Shaping a minibinder against a RelE/ParE family toxin

Our target was a RelE/ParE family toxin from a type II toxin-antitoxin system of Levilactobacillus. The site was a mostly helical surface, edged by a strand, where hydrophobic side chains lay among charged ones.

The target sequence: MKYNLQISMDIVRDLENLNDYLTQYFSAEVAKKSLQVIVDAYQLLAEFPNQGLVIQELTSLMLIYYRLILPRNVIFYTVNSSERVVSLQRLFSHKQDMMKIFKEWLNVQDRLDGFQS

The starting binder, 71 residues long: MSKDEVEVLILVLELMLIALKSSNLSPEEKEKIKKKINKLMKELQKHAEKNDESYKPLKKKIYKLMKEVSE

The binder's first helix ran from the target's Ala28, Glu29 and Lys32, past Leu35 and Val39, to Val12, Glu16 and Ile7. Nobody measured binding here: every structure and outcome was computed. A script chose the swaps, and each variant was compared with the best design up to then, the parent. Swapped residues always belong to the binder.

1. We began with Ile18→Lys in the first helix, where isoleucine rested against the target's Ile7. The variant was dropped, predicted to bind worse. It could not be placed reliably on the target, so there were no new contacts to explain why.

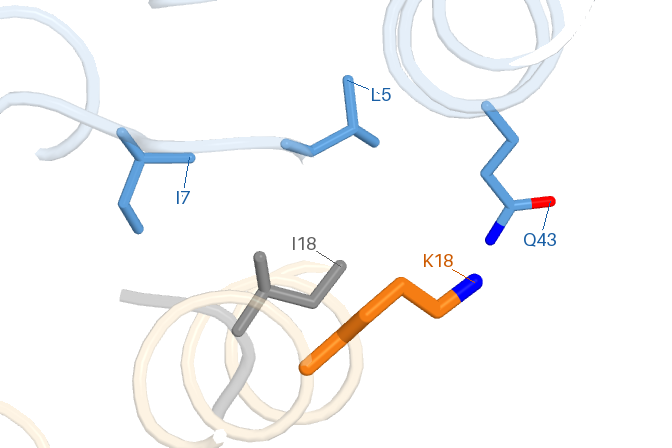
Ile18→Lys near the target's Leu5, Ile7 and Gln43, with the old side chain gray, the new one orange and target residues blue. Only one of the repeated predictions is pictured each time, with dashes for its possible hydrogen bonds; a bond that most other predictions lack is treated as absent in the text.

2. Next came Leu11→Ile, at a first-helix leucine touching the target's Leu35, Gln36 and Val39. Predicted binding was about the same, and the parent stayed. Isoleucine, which branches closer to the backbone, reached only Val39, apparently enough in this setting.

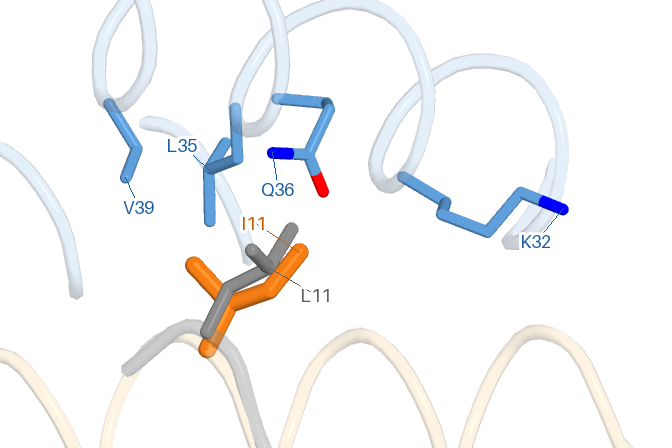
Leu11→Ile beside the target's Leu35, Gln36 and Val39.

3. Met16→Lys replaced a first-helix methionine lying against the target's Val12 and Glu16. This variant might well bind more tightly, the model suggested, and it became the parent. Lysine kept the Val12 contact and formed a salt bridge with Glu16. It probably suited the spot by offering both a greasy stem and a positive tip.

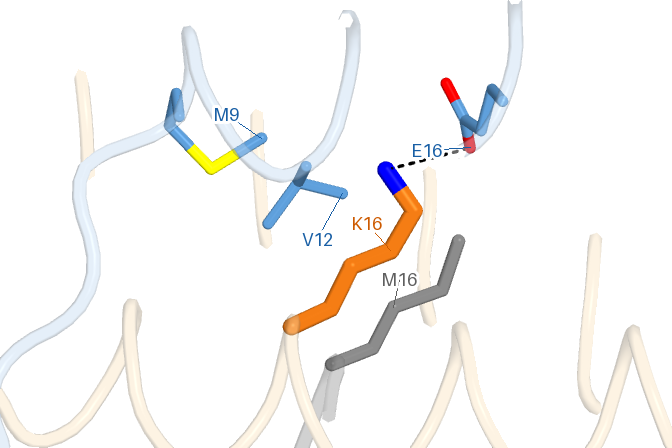
Met16→Lys with the target's Met9, Val12 and Glu16.

4. Glu53→Asp shortened a third-helix side chain that had no lasting contact with the target. Predicted binding was much the same, so the parent stood. Aspartate kept the charge and also stayed clear of the interface.

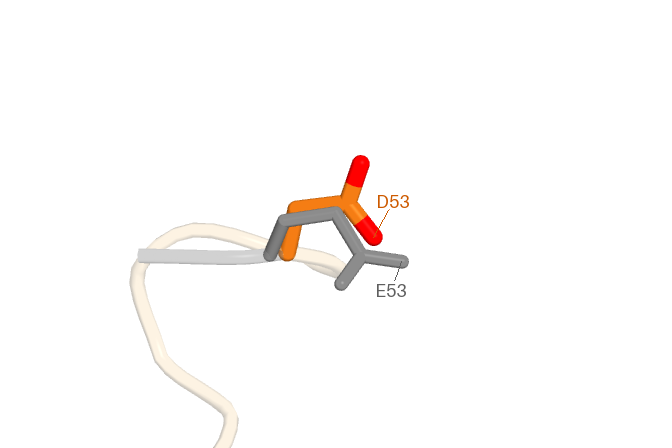
Glu53→Asp, with no target residue near enough to draw.

5. Glu5→Gln and Glu71→Gln came together. Glu5, in the first helix, touched the target's Ala28, while Glu71, at the chain's end, had no steady partner. The pair strengthened predicted binding and was carried forward. Gln5 hydrogen-bonded to the target's Thr23, and Gln71 remained free. That bond, or less negative charge near the target's Glu29, may have helped, but neither swap was tested alone.

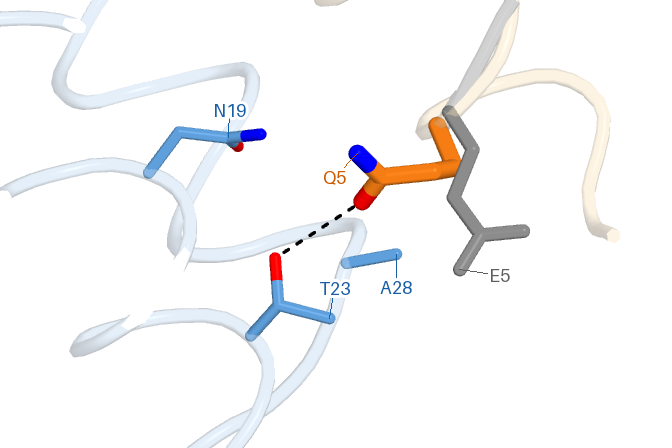
Glu5→Gln among the target's Asn19, Thr23 and Ala28.

6. Asp4→Glu, Gln5→Ala, Glu7→Ala and Leu11→Gln all fell in the first helix. Asp4 and Glu7 had formed salt bridges with the target's Lys32, Gln5 had bonded to Thr23, and Leu11 had grazed Gln36. The short version: much worse predicted binding, and no change of parent. No dependable arrangement of the complex emerged. Removing an acid, a hydrogen-bonding group and a hydrophobic side chain at once was plausibly too much.

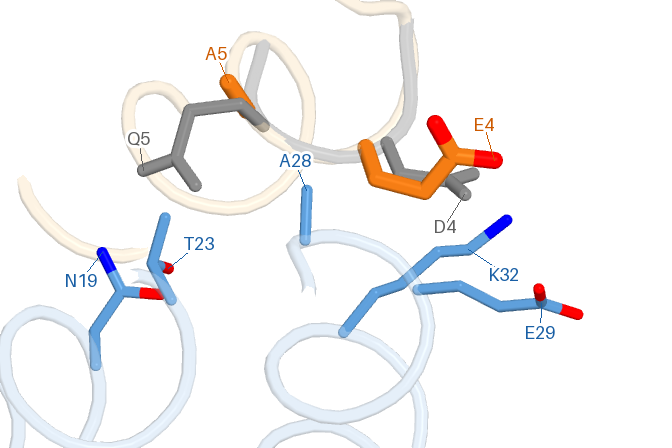
Asp4→Glu and Gln5→Ala, laid onto the earlier design's pose, near the target's Thr23, Ala28, Glu29 and Lys32.

7. Lys32→Glu reversed a charge in the binder's second helix, at a position without steady target contact. This one was discarded, with far weaker binding predicted. The glutamate touched the target's Met9, while the binder's Val8, Val12 and Lys16 each lost a contact. Added negative charge may have unsettled the fit, though the contacts did not clearly explain so large a loss.

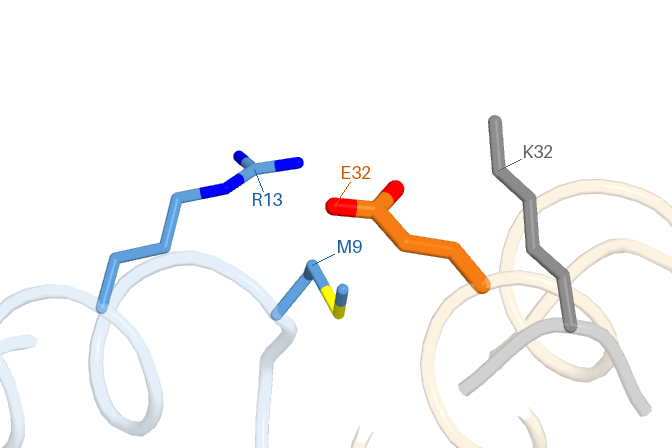
Lys32→Glu near the target's Met9 and Arg13, with the old binder laid onto the new pose.

8. Ser2→Thr, Gln5→Glu, Val8→Ile and Val12→Gln were combined. Ser2 had brushed the target's Ala28 and Gln5 had bonded to Thr23; Val8 had touched Asn19 and Lys32, and Val12 had touched Glu16. The set was predicted to make a poorer binder and was left behind. Ile8 reached Ala28, Ala31, Lys32 and Leu35, but Gln12 only skimmed Asn19, and the Thr23 bond and Asp4's salt bridge vanished. The binder had shifted, perhaps pushed by the extra bulk, though no single swap could be blamed.

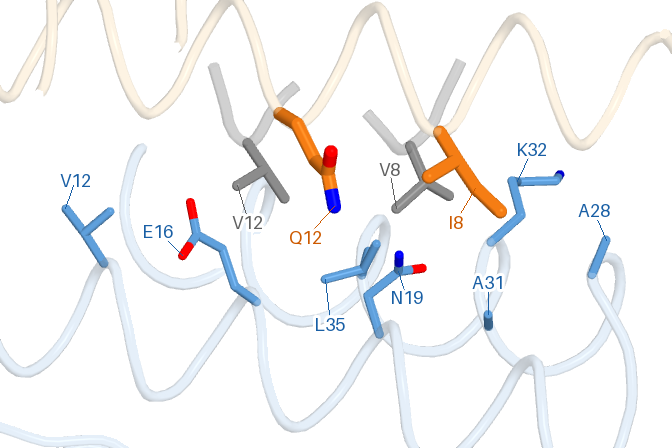
Val8→Ile and Val12→Gln by the target's Glu16, Asn19, Ala28, Lys32 and Leu35.

9. Lys16→Met came with Ile18→Tyr. The lysine had touched the target's Met9 and Val12 and paired with Glu16; the isoleucine had leaned on Ile7. In the model, this variant looked likely to bind far less tightly, so the parent remained. Methionine touched Val12 and Glu16 without a salt bridge, and tyrosine hardly met Ile7. Losing the charge pair probably contributed, with the tyrosine's share unknown.

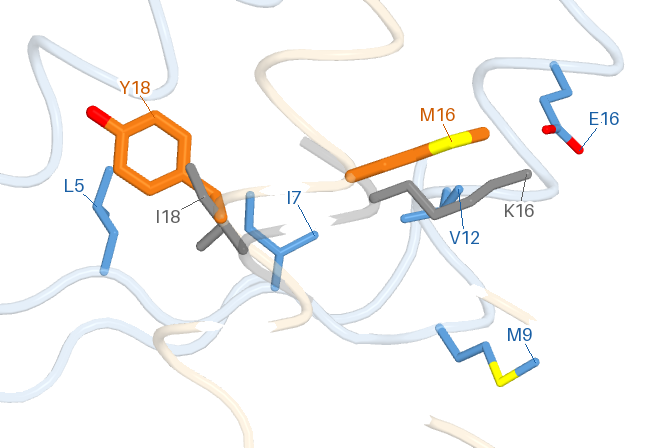
Lys16→Met and Ile18→Tyr with the target's Ile7, Val12 and Glu16.

10. Ile18→Lys returned, again replacing the contact with the target's Ile7, now in a binder carrying Gln5, Lys16 and Gln71. Relative to the parent it was predicted to bind better, and it was adopted. Lys18 had no steady partner, so contacts did not explain the gain. The reversal from variant 1 suggested that this swap's effect depended on the rest of the binder.

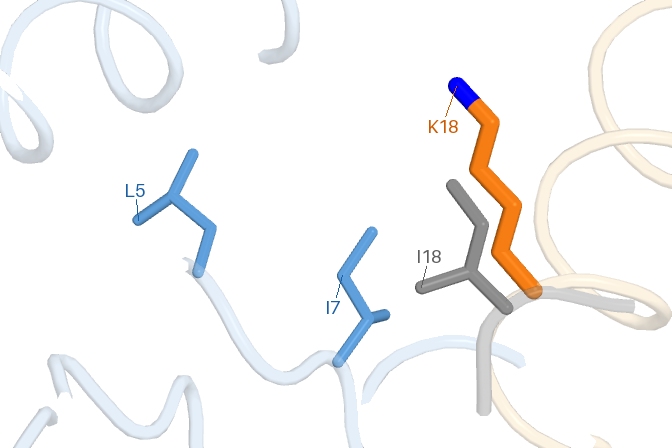
Ile18→Lys beside the target's Leu5 and Ile7.

11. Lys34→Arg altered a second-helix residue that stood apart from the target. It left predicted binding essentially unchanged and was not taken up. Arginine preserved the charge and likewise found no partner.

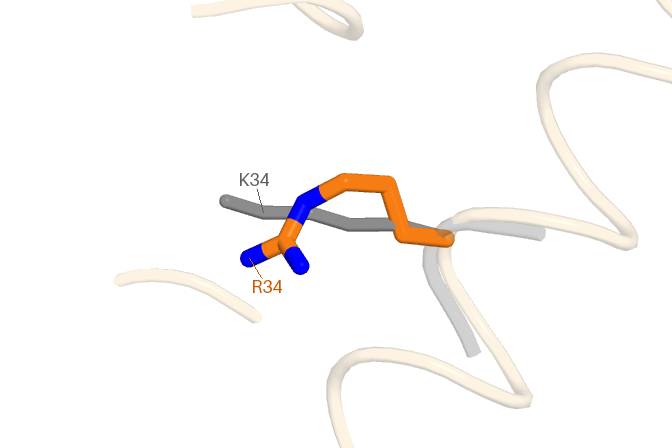
Lys34→Arg, with no target residue close enough to show.

12. Lys16→Asp was paired with Leu40→Lys. Lys16 had held the target's Met9, Val12 and Glu16, whereas Leu40, in the second helix, had no regular contact. In brief, much worse binding was predicted, and the parent stayed. Asp16 retained only Val12, and Lys40 just brushed Glu16. An acid facing an acid was a likely problem, although replacing the leucine could also have disturbed the binder's own packing.

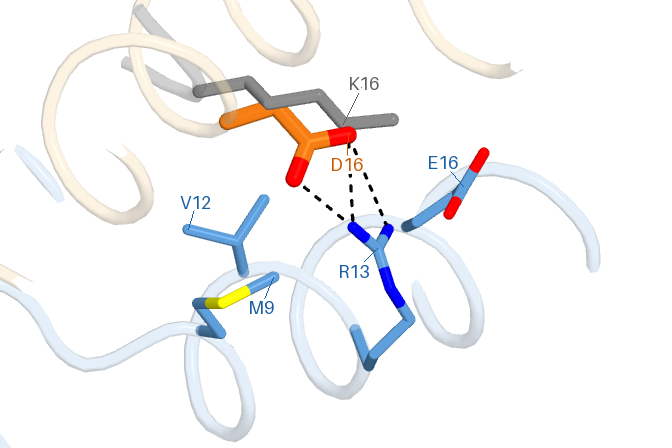
Lys16→Asp facing the target's Met9, Val12, Arg13 and Glu16.

13. Lys16→Leu and Ile33→Tyr replaced the lysine paired with the target's Glu16 and a second-helix isoleucine that grazed Met9. The variant was dropped, its predicted binding far worse. Leu16 touched Met9 and Val12, and Tyr33 met Met9 and hydrogen-bonded to Arg13. These contacts apparently did not make up for the missing salt bridge, and the tyrosine may have carried its own cost.

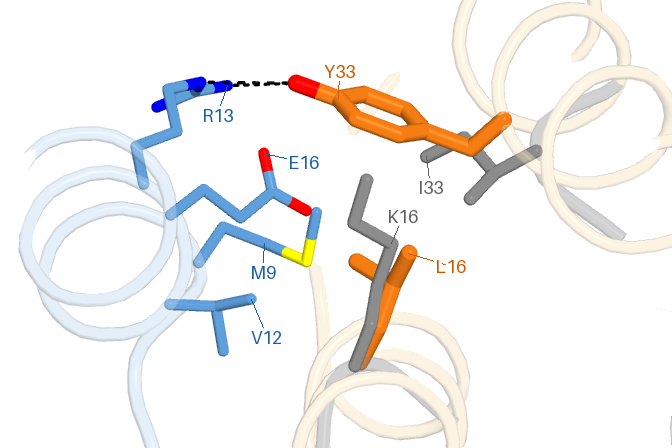
Lys16→Leu and Ile33→Tyr near the target's Met9, Val12, Arg13 and Glu16.

14. Val8→Ala, Val12→Leu, Leu15→Val and Ile37→Val redistributed bulk. Val8 had touched the target's Asn19 and Lys32, and Val12 its Glu16. Leu15 had lightly brushed Ile7, Val12, Leu15, Val39 and Tyr42, while Ile37, in the second helix, had no steady contact. The set was predicted to make a better binder and became the parent. Leu12 spread across the target's Leu15, Glu16, Asn19 and Leu35, Ala8 kept Lys32, and Val15 settled on Ile7. The binder's Leu11 also engaged Leu35, Gln36 and Val39. A larger residue between two smaller ones may have seated the helix better, but the credit belonged to the group.

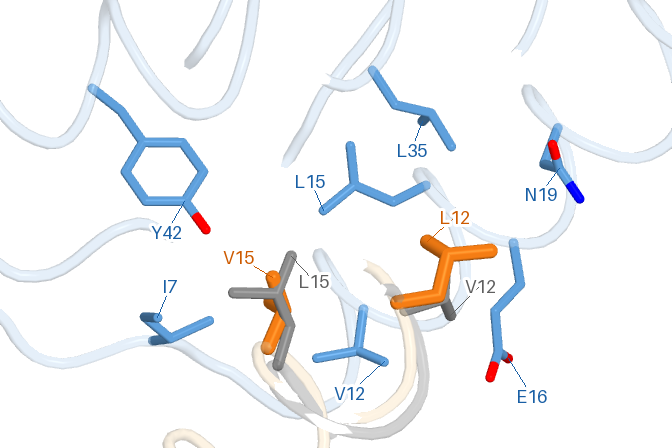
Val12→Leu and Leu15→Val with the target's Ile7, Leu15, Glu16, Asn19 and Leu35.

15. Glu7→Val and Leu11→Pro changed the glutamate paired with the target's Lys32 and the leucine lying on Leu35, Gln36 and Val39. The model suggested far looser binding, and both were discarded. Val7 touched Lys32 without a salt bridge, Pro11 reached Lys32 and Leu35, and Asp4 lost Ala28 and Glu29. Proline cannot donate a backbone hydrogen bond, so helix distortion may have compounded the lost charge pair.

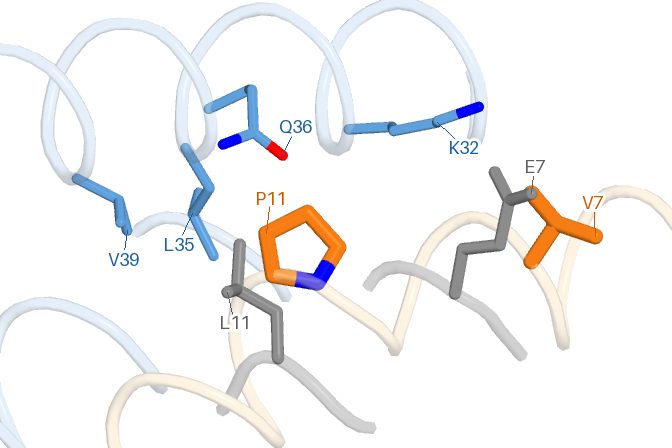
Leu11→Pro and Glu7→Val against the target's Lys32, Leu35, Gln36 and Val39.

16. Lys16→Leu was then tried alone, replacing the lysine that touched the target's Val12 and paired with Glu16. It was predicted to bind worse, and the parent stood. Leucine made only glancing contact with Val12. With no accompanying swap, this supported the inference that position 16 needed its charge as well as its carbon chain.

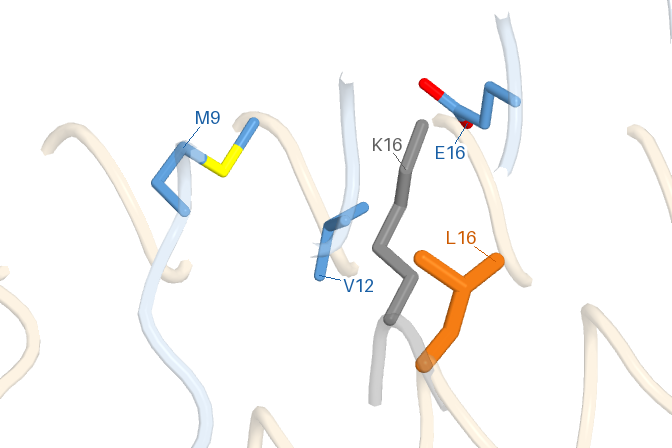
Lys16→Leu near the target's Met9, Val12 and Glu16.

17. Leu12→Ile accompanied Lys16→Glu. Leu12 had covered the target's Leu15, Glu16, Asn19 and Leu35, and Lys16 had met Val12 and Glu16. The pair weakened predicted binding and was not kept. Ile12 lost the Leu15 contact, and the new glutamate sat close to the target's Glu16. Repulsion in place of attraction was a plausible cause, though the isoleucine could have contributed.

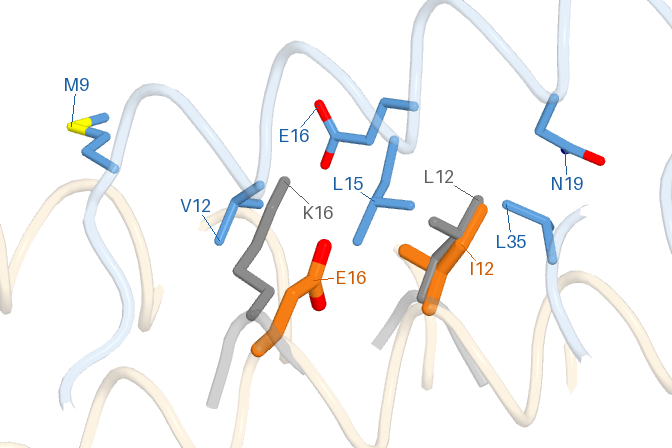
Leu12→Ile and Lys16→Glu by the target's Leu15, Glu16, Asn19 and Leu35.

18. Lys18→Leu replaced a lysine that by now rested against the target's Ile7. The short version: worse predicted binding, so the lysine stayed. Leucine touched Leu5, Ile7 and Tyr42, but the binder's Val15 and Ala19 both lost Ile7. It may have displaced its neighbours; touching more of the target was no guarantee of improvement.

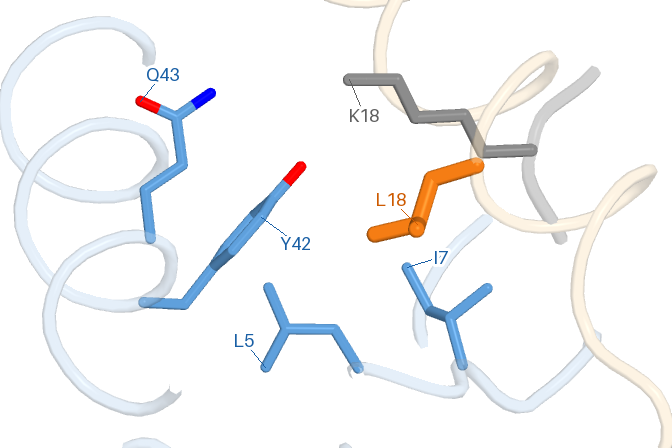
Lys18→Leu among the target's Leu5, Ile7, Tyr42 and Gln43.

The best design overall was variant 14, with a confidently modelled interface and far better predicted binding than the start. It carried Glu5→Gln, Val8→Ala, Val12→Leu, Leu15→Val, Met16→Lys, Ile18→Lys, Ile37→Val and Glu71→Gln.

Its sequence: MSKDQVEALILLLEVKLKALKSSNLSPEEKEKIKKKVNKLMKELQKHAEKNDESYKPLKKKIYKLMKEVSQ

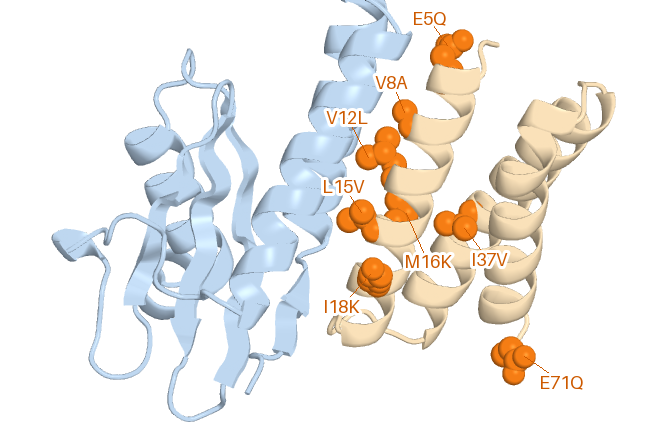
The final complex, with the target pale blue, the binder pale orange and side chains that differ from the start as orange spheres.

So what did this target want? The predictions favored an interface carried by the first helix, with charge pairs flanking a hydrophobic middle. The clearest preference was for lysine at binder position 16, against the target's Val12 and Glu16; every variant with a neutral or acidic replacement fared worse. At the other end, the favored designs kept Asp4 and Glu7 beside the target's Lys32, with Glu7 making the final salt bridge. They also had neutral Gln5, which ended up against Ala28.

In the middle, the predictions favored leucine at 11 over the target's Leu35 and Val39, with isoleucine tolerated in the starting design. Leu12 reached the target's Leu15 and Leu35, flanked by small Ala8 and Val15, a combination tested only as a group. Val15, Lys18 and Ala19 met the target's Ile7, though lysine at 18 was favored only once earlier swaps were in place.

Conservative swaps at 34 and 53 made no evident difference. The predictions argued against glutamate at binder position 32 and leucine in place of Lys18. From combined swaps, they also cautioned against losing Glu7, putting glutamine or proline at 11, or placing an acid opposite the target's Glu16.